# Antibody Fv variants against a MarR family regulator

The target was a MarR family transcriptional regulator from Lactobacillaceae: MSTTNTCSKLFKAVLTDRLKDVGVTYNTWISLYFINSHDIISQNNLAKLVGITGPSMVKIVQRLDDEGLIYQQQDSKDHRKKLISLTEDGIKKYNEILSIVIEYQKTMTKGLSQKELDIVANVFDKMIRNAKKALS

The starting Fv, numbered sequentially along each chain, was: VH: EVQLVQSGAEVKKPGESLKISCKGSGYDSTYSRIGWVRQMPGKGLEWMGDILFYNSQVYYSEKFKVQVTISADKSISTAYLQWSSLKASDTAMYYCARTHPGSSYYYDYWGQGTLVTVSS VL: DIVMTQTPLSLSVTPGQPASISCRSSQSLLTSNGRNLLHWYLQKPGQSPQLLIYEASNRYEGVPDRFSGSGSGTDFTLKISRVEAEDVGVYYCMQSTFNPPTFGQGTKVEIK

Predicted complex (target, then binder):
Amino acid sequence: MSTTNTCSKLFKAVLTDRLKDVGVTYNTWISLYFINSHDIISQNNLAKLVGITGPSMVKIVQRLDDEGLIYQQQDSKDHRKKLISLTEDGIKKYNEILSIVIEYQKTMTKGLSQKELDIVANVFDKMIRNAKKALS
Amino acid sequence: EVQLVQSGAEVKKPGESLKISCKGSGYDSTYSRIGWVRQMPGKGLEWMGDILFYNSQVYYSEKFKVQVTISADKSISTAYLQWSSLKASDTAMYYCARTHPGSSYYYDYWGQGTLVTVSS
Amino acid sequence: DIVMTQTPLSLSVTPGQPASISCRSSQSLLTSNGRNLLHWYLQKPGQSPQLLIYEASNRYEGVPDRFSGSGSGTDFTLKISRVEAEDVGVYYCMQSTFNPPTFGQGTKVEIK
């Protein structure tokens, strides 16, 4: 368990450092990742997926909107429902960052076989399910 | 130079099908978003829907959601607007337009329009 | 849907004189980011619409400086400081704060 926590912290630290070269924070990258994978997502759901507070997500969304990387649409019947999508520039930026992330992933998994990676993924899936059951 | 070129005018009868096109050139259309706007004779502009070429995701105005189909062929940078069964009330000018690359909030380039006339 | 109301619906102007067009929305277009997602288009006779002003007050590239936009929230104005013959056409405001985007009914500008 302490090894898992150390691994997670170090992986985040390495990625954060690599993302500095393109002026992107860790949470900003994770936000772009989820916006891209969902095509359209509510700000509230994005905050949950990224694992940050609503106010922190408001700041990220505001910066991304100001930079022309996302756009937001409000529902006229429910003004609290803000739907977020990538702009054309946002998709380009996401793909630029993705190239860095792919190289990061290669570095983090260097010296591991696909068989070893499959075992680790299965182990973590099992442990995550056990943790979710324990919290219910 | 950015251009959106639409297919030519159409004269149709009620009940016929129709597919009109909007071809983009002068830019990389891979990540572009193309909207469709209707203008009935002597009337204003109505937003119909849009499509993101990147993943073919379509968003419709509720008014038009069941009346038309929006699609795209990424390989030829072309968006389409399609009716399965035209009505006389579909007589209008139809414009395609591209959203600004850094903002999906407004359209920076428009096609020349396609006049569709539906009469018995 | 958000209703966009333009006034006047028709305007006859002597060349060289100013013109002013109002656009009012049924709800505030001001986003939490402090942006007003209200845009102005001109449709010249026989042509497709062309962008003039985006986000209430920003002139699009190549648009003459005689065009200016102002306003916030629910009330917006397009001004033409000196109307020229090439400015004839129908002016539309469009909001994109709310889904779906909606247009005003248009203001026809003519030369006397």
């Amino acid at each position: 368990m302490s090894t898992t926590n150390t691994c997670s912290k170090l992986f985040k630290a390495v990625l954060t450092d690599r993302l500095k070269d393109v002026g992107v924070t860790y949470n900003t990258w994770i936000s772009l990742y989820f916006i891209n994978s969902h095509d359209i997502i509510s700000q509230n759901n994005l905050a949950k997926l990224v694992g940050i507070t609503g106010p922190s997500m408001v700041k990220i969304v505001q910066r991304l909107d100001d930079e022309g990387l996302i756009y937001q649409q409000q529902d006229s019947k429910d003004h609290r429902k803000k739907l977020i999508s990538l702009t054309e520039d946002g998709i380009k930026k996401y793909n630029e960052i993705l190239s860095i992330v792919i190289e990061y992933q290669k570095t983090m998994t260097k010296g591991l076989s696909q068989k070893e990676l499959d075992i680790v993924a299965n182990v973590f899936d099992k442990m995550i399910r056990n943790a979710k059951k324990a919290l219910s | 130079e950015v251009q959106l070129v639409q297919s030519g005018a159409e004269v149709k009868k009620p009940g016929e099908s129709l597919k009109i096109s909007c071809k983009g050139s002068g830019y990389d259309s891979t990540y572009s978003r193309i909207g469709w706007v209707r203008q009935m004779p002597g009337k204003g502009l109505e937003w119909m829907g849009d499509i993101l070429f990147y993943n073919s995701q379509v968003y419709y105005s509720e008014k038009f959601k069941v009346q038309v189909t929006i699609s795209a062929d990424k390989s030829i940078s072309t968006a389409y607007l399609q009716w399965s069964s035209l009505k006389a009330s579909d007589t209008a000018m139809y414009y395609c337009a591209r959203t600004h690359p850094g903002s999906s909030y407004y359209y920076d380039y428009w096609g020349q329009g396609t006049l569709v006339t539906v009469s018995s | 849907d958000i209703v966009m109301t333009q006034t006047p619906l028709s305007l006859s102007v002597t060349p060289g004189q100013p013109a002013s067009i109002s656009c009012r929305s049924s709800q505030s277009l001001l986003t939490s980011n402090g942006r007003n997602l209200l845009h102005w288009y001109l449709q010249k006779p026989g042509q497709s619409p062309q962008l003039l002003i985006y986000e209430a007050s920003n002139r699009y590239e190549g648009v003459p400086d005689r065009f200016s936009g102002s306003g916030s929230g629910t009330d917006f104005t397009l001004k033409i400081s000196r109307v020229e013959a090439e400015d004839v056409g129908v002016y539309y405001c469009m909001q994109s704060t709310f889904n779906p985007p909606t247009f005003g009914q248009g203001t026809k500008v003519e030369i006397k």

All structures were computed, and the effect of each edit was inferred from the predicted interface rather than measured.

Mutant 1 was VH N55D + VL S32R. VH Asn55 had hydrogen-bonded to target Asp39, and VL Ser32 to target Lys82. The pair was predicted to be very harmful, and the starting Fv remained the working design. The mutant could not be placed reliably on the target. Each edit set a charge beside a like charge, so repulsion at either site was a plausible cause.

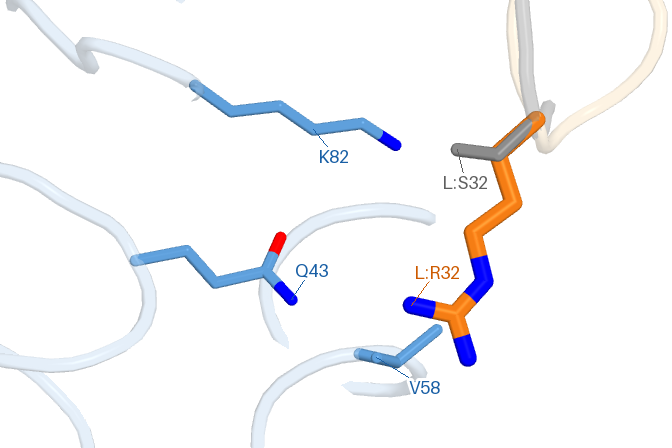
VL S32R is overlaid on the earlier pose, with the old side chain gray, the new one orange, and target Gln43, Val58 and Lys82 blue. These views use one predicted model apiece and draw its polar contacts as dashes; the text follows the consensus of the predictions, so the two can differ.

Mutant 2 carried VH P101L in CDR-H3. The proline had rested against target Glu88, and its backbone had bonded to the backbones of Glu88 and Asp89. Leucine was predicted to be harmful and was not kept. The modelled pose was uncertain, but the rigid proline ring may have held the loop in shape for those bonds.

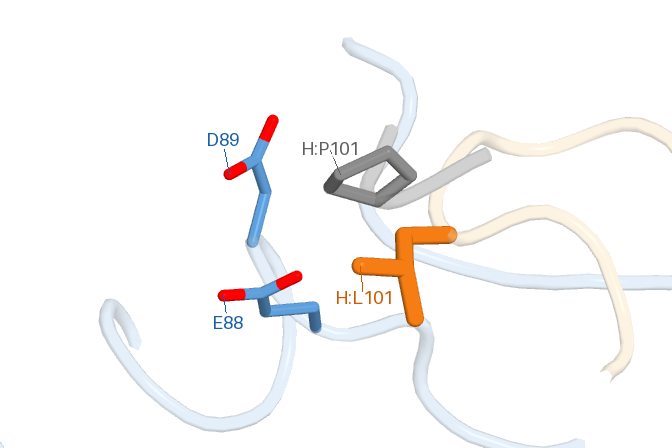
VH P101L is shown beside target Glu88 and Asp89.

Mutant 3 introduced VL N99H in CDR-L3, where asparagine had lain against target Gln73 and paired backbone to backbone with Gln74. Predicted to be helpful, the edit entered the working design. Histidine kept both contacts and added a backbone hydrogen bond to target Ser76, which VL Ile2 now also touched. VL Ser32 lost target Lys82, and VL Phe98 lost target His79. The larger side chain may have seated the loop better along the target strand.

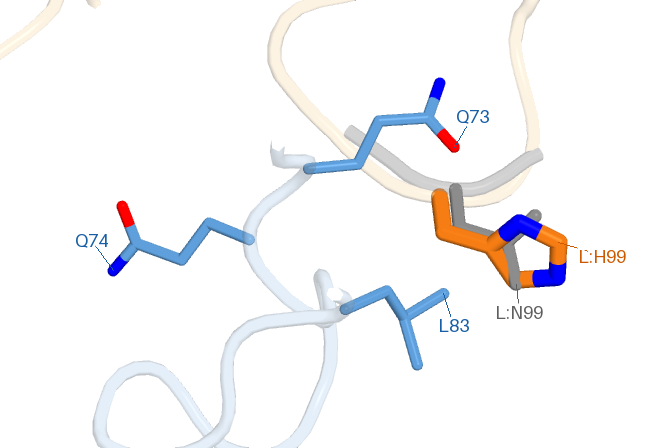
VL N99H is shown with target Gln73, Gln74 and Leu83.

Mutant 4 was VL P101K, at a CDR-L3 proline that had only grazed target Gln73. The edit was predicted to be harmless but no improvement, so proline stayed. Lysine reached target Tyr71, a contact that apparently added little.

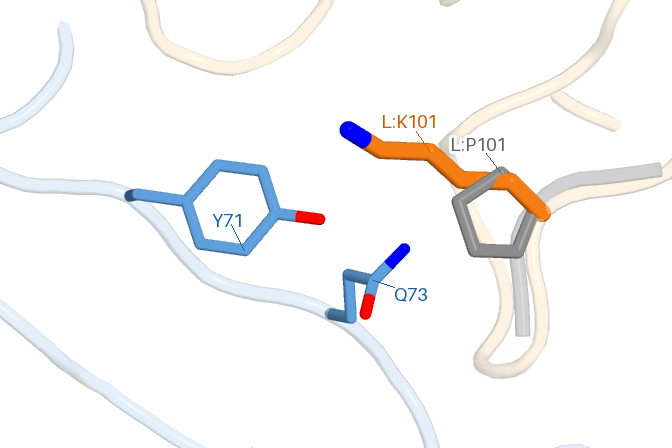
VL P101K is shown near target Tyr71 and Gln73.

Mutant 5 carried VH R33Y in CDR-H1. The arginine had both leaned on target Tyr71 and hydrogen-bonded to it. Tyrosine was predicted to be severely harmful and was dropped. No dependable pose emerged. A stiff, neutral ring probably could not reproduce the reach and hydrogen bonding of arginine.

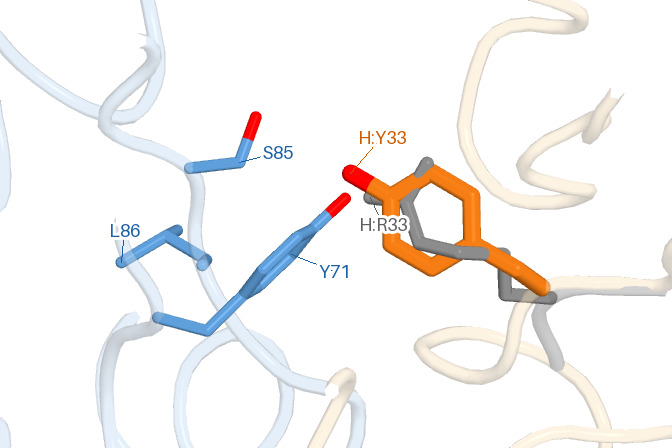
VH R33Y is overlaid on the earlier pose beside target Tyr71, Ser85 and Leu86.

Mutant 6, VL P101A, replaced the proline at the edge of target Gln73 with a small residue. The prediction was neutral, and the working design was unchanged. Alanine brushed Gln73 just as lightly, while VH Tyr59 lost a bond to the backbone of target Asp39. Together with the lysine result, this suggested that the side chain here mattered little.

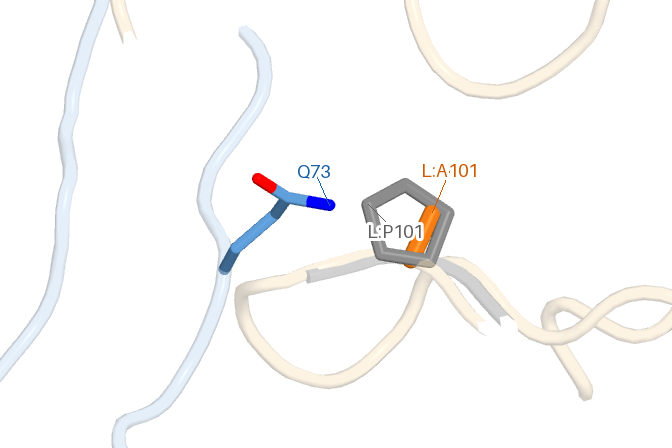
VL P101A is shown next to target Gln73.

Mutant 7 combined VH Y54R + VH Q57F in CDR-H2. VH Tyr54 had touched target Ile91 and bonded to Asn95, while VH Gln57 had rested on target Asp39. The combination was predicted to be helpful, and both edits were carried forward. Arginine kept the Ile91 contact, traded the Asn95 bond for one to target Asn36, and formed a salt bridge with Asp39. Phenylalanine covered both Asp39 and target Ile40. Elsewhere, VL Gln27 and Phe98 settled against target His79, and VL Ser32 regained target Lys82. Charge pairing, added nonpolar contact or both could have accounted for the gain.

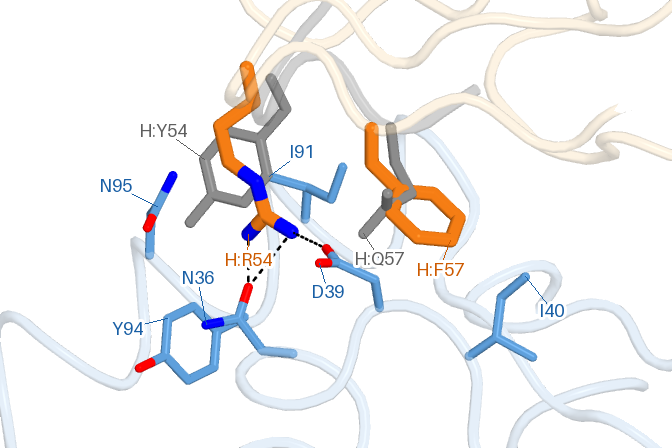
VH Y54R + VH Q57F is shown with target Asn36, Asp39, Ile40, Ile91 and Asn95.

Mutant 8 was VL H99L. The histidine had contacted target Gln73 and made backbone bonds to Gln74 and Ser76. Leucine was predicted to be helpful and replaced it in the working design. The local contacts were unchanged, but VH Glu62 gained a salt bridge to target Lys77, and the backbones of VH His100 and Pro101 bonded to target Tyr71 and Thr87, respectively. The VH Arg54 salt bridge disappeared, as did the VH Arg33 bond and the VH Ser104 contact with target Tyr71. These exchanges did not clearly explain the gain, though a nonpolar side chain may have suited nearby target Ile40 and Leu83 better than asparagine or histidine did.

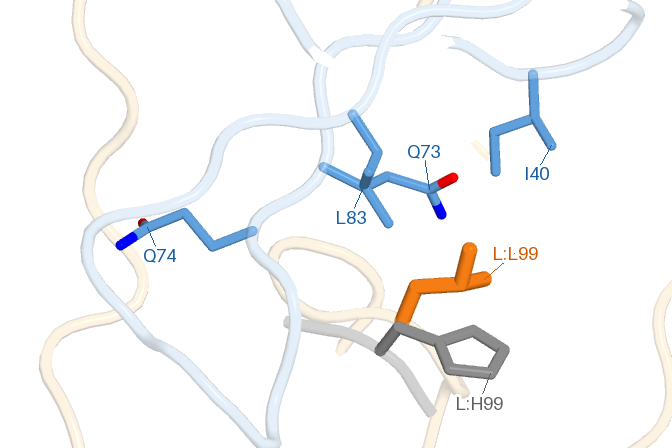
VL H99L is shown among target Ile40, Gln73, Gln74 and Leu83.

Mutant 9 paired VH S32T + VH G102Y. VH Ser32 had just reached target Glu88, and VH Gly102 had skimmed target Gly68, Tyr71, Thr87 and Asp89. This mutant was set aside, its edits predicted to be very harmful. Its position on the target was unresolved. A tyrosine ring may not have fitted where glycine ran so close to the surface, although the threonine could also have contributed.

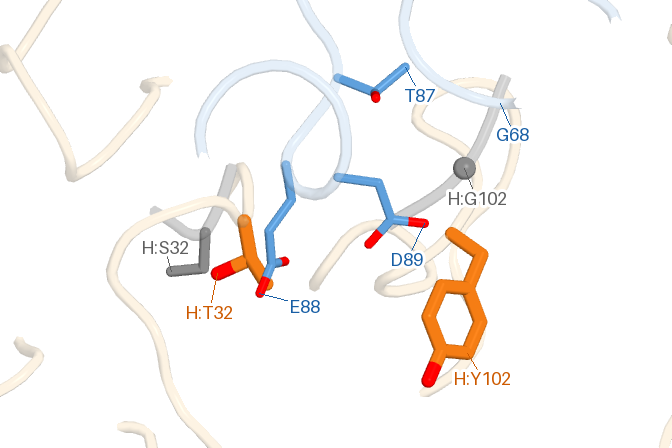
VH S32T + VH G102Y is overlaid on the earlier pose near target Gly68, Thr87, Glu88 and Asp89.

Mutant 10 carried VH Y105P, at a CDR-H3 tyrosine that had lain against target Tyr71. A harmful effect was predicted, so tyrosine was retained. Proline still touched Tyr71, now joined by VH Thr99, and VL Asn33 gained a bond to target Gln62. However, VH Arg33 lost its bond to the target Leu86 backbone, and VH Leu52 and Ser103 no longer pressed against target Ile91 and Asp65, respectively. Removing the aromatic ring and constraining the backbone may have shifted the neighboring loops.

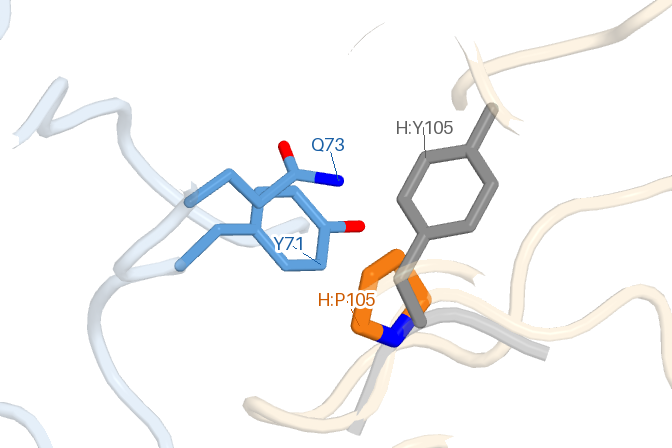
VH Y105P is shown with target Tyr71 and Gln73.

Mutant 11 was VL N33Y + VL S96G. VL Asn33 had hydrogen-bonded to target Asp65, Asp66, Gln72 and the Gln62 backbone, while the VL Ser96 backbone had bonded to target Gln73. Together the edits were predicted to be harmful, and neither was kept. Glycine preserved the Gln73 bond. Tyrosine lay against target Val61, Gln62 and Gln72 but bonded only to the Val58 backbone. VH Tyr31, Glu62 and Ser103 also lost interactions with target Glu88, Lys77 and Asp65, respectively. Loss of the asparagine's polar network seemed the likelier cause, but a more flexible CDR-L3 could not be excluded.

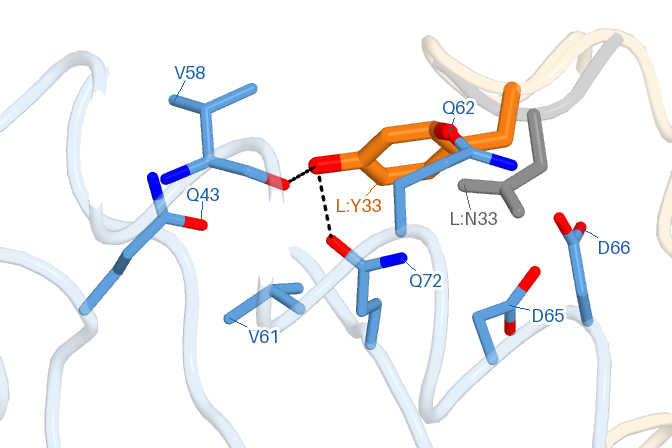
VL N33Y is shown with target Val58, Val61, Gln62, Asp65, Asp66 and Gln72.

Mutant 12 combined VH S103G + VH Y105L. The serine had bonded to the backbones of target Asp65, Leu69 and Ile70, and the tyrosine had contacted target Tyr71. The pair was predicted to be harmful and was discarded. Leucine maintained the Tyr71 contact, whereas glycine made only glancing ones. VH Arg54 and Tyr59 gained interactions with target Asp39, but links to target Leu86, Lys77 and Gln72 were lost elsewhere. The missing serine hydroxyl may have unmoored CDR-H3, though the aromatic ring, also absent in mutant 10, could have mattered too.

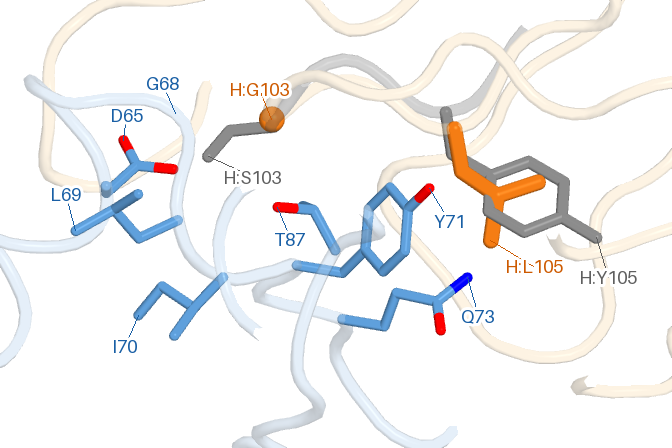
VH S103G + VH Y105L is shown with target Asp65, Gly68, Leu69, Ile70 and Tyr71.

Mutant 13 carried VH S32K + VH H100P. The serine had made marginal contact with target Glu88, and the histidine backbone had bonded to target Tyr71. Predicted to be strongly harmful, the edits were not adopted. No trustworthy complex was obtained. Proline may have distorted CDR-H3, or lysine may have crowded CDR-H1, and the two effects could not be separated.

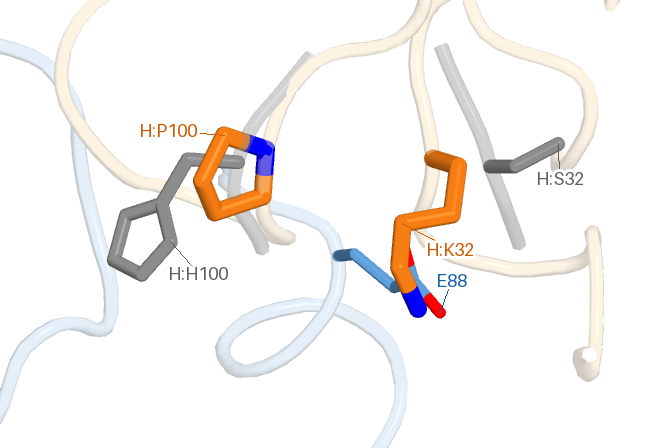
VH S32K + VH H100P is overlaid on the earlier pose near target Glu88.

Mutant 14 was VH F57N, at the ring that had covered target Asp39 and Ile40. This single edit was predicted to be very harmful, and phenylalanine stayed. Asparagine still touched Asp39 and hydrogen-bonded to it, but no longer reached Ile40. VH Tyr31, Arg33 and Glu62 lost contacts with target Glu88, Tyr71 and Lys77, respectively. A hydrogen bond was apparently a poor substitute for nonpolar contact with Ile40, which the original glutamine had also lacked.

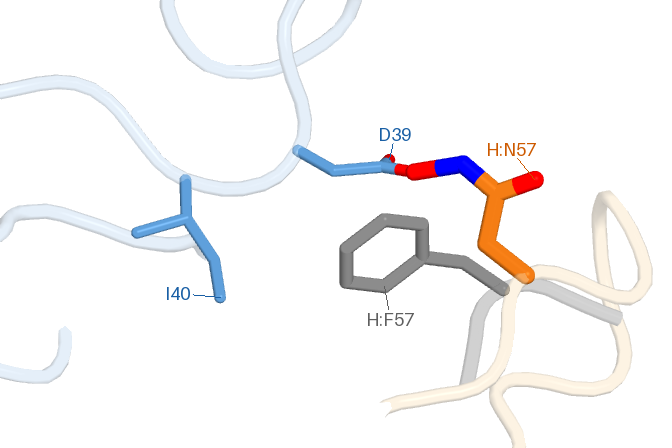
VH F57N is shown beside target Asp39 and Ile40.

Mutant 15 paired VH D28G + VL F98S. The aspartate had scarcely met target Glu88, while the phenylalanine had spanned target Gln74, Ser76 and His79. The edits were predicted to be harmful and were left out. Glycine remained peripheral, and serine contacted only Gln74, bonding to its backbone. VL Ile2 lost target Ser76, although VH Arg54 regained its salt bridge to target Asp39. Loss of the broad aromatic surface was the more plausible cause, but neither edit was tested alone.

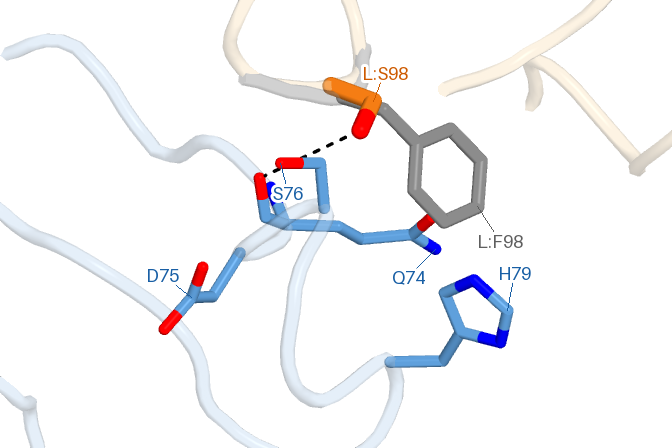
VL F98S is shown with target Gln74, Asp75, Ser76 and His79.

The best design overall was mutant 8, which differed from the start by VH Y54R + VH Q57F + VL N99L. It was predicted to be far better than the starting Fv, with a confidently modelled interface. Its sequence was: VH: EVQLVQSGAEVKKPGESLKISCKGSGYDSTYSRIGWVRQMPGKGLEWMGDILFRNSFVYYSEKFKVQVTISADKSISTAYLQWSSLKASDTAMYYCARTHPGSSYYYDYWGQGTLVTVSS VL: DIVMTQTPLSLSVTPGQPASISCRSSQSLLTSNGRNLLHWYLQKPGQSPQLLIYEASNRYEGVPDRFSGSGSGTDFTLKISRVEAEDVGVYYCMQSTFLPPTFGQGTKVEIK

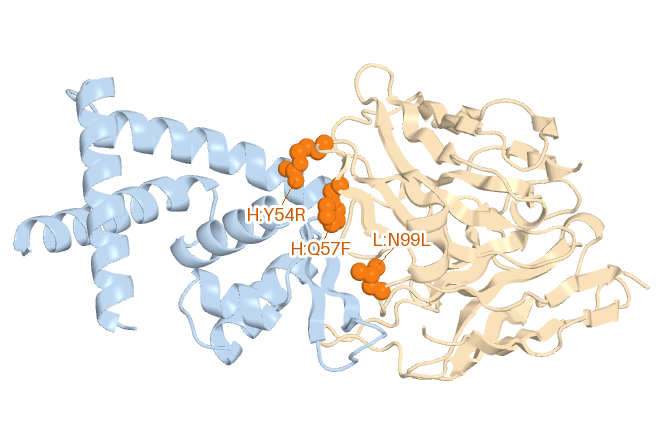
The final complex is shown with the target pale blue, the Fv pale orange, and the side chains that differ from the start as orange spheres.

The predictions favored nonpolar side chains at two places: phenylalanine at VH 57, over target Asp39 and Ile40, and leucine at VL 99, where the CDR-L3 backbone paired with target Gln74 and Ser76. They also favored keeping VH Arg33 and Tyr105 against target Tyr71, and VH Pro101 at target Glu88 and Asp89. Paired edits gave less direct support for arginine at VH 54, an aromatic ring at VL 98, glycine at VH 102, and small neutral hydrogen-bonding residues at VH 55, VH 103, VL 32 and VL 33. VL 101 tolerated both lysine and alanine.

The predictions argued against a small polar residue at VH 57, tyrosine at VH 33, and adding or removing proline at the CDR-H3 positions tried. Less certainly, they disfavored like charges facing target Asp39 or Lys82, and bulky rings where small residues sat close to the target.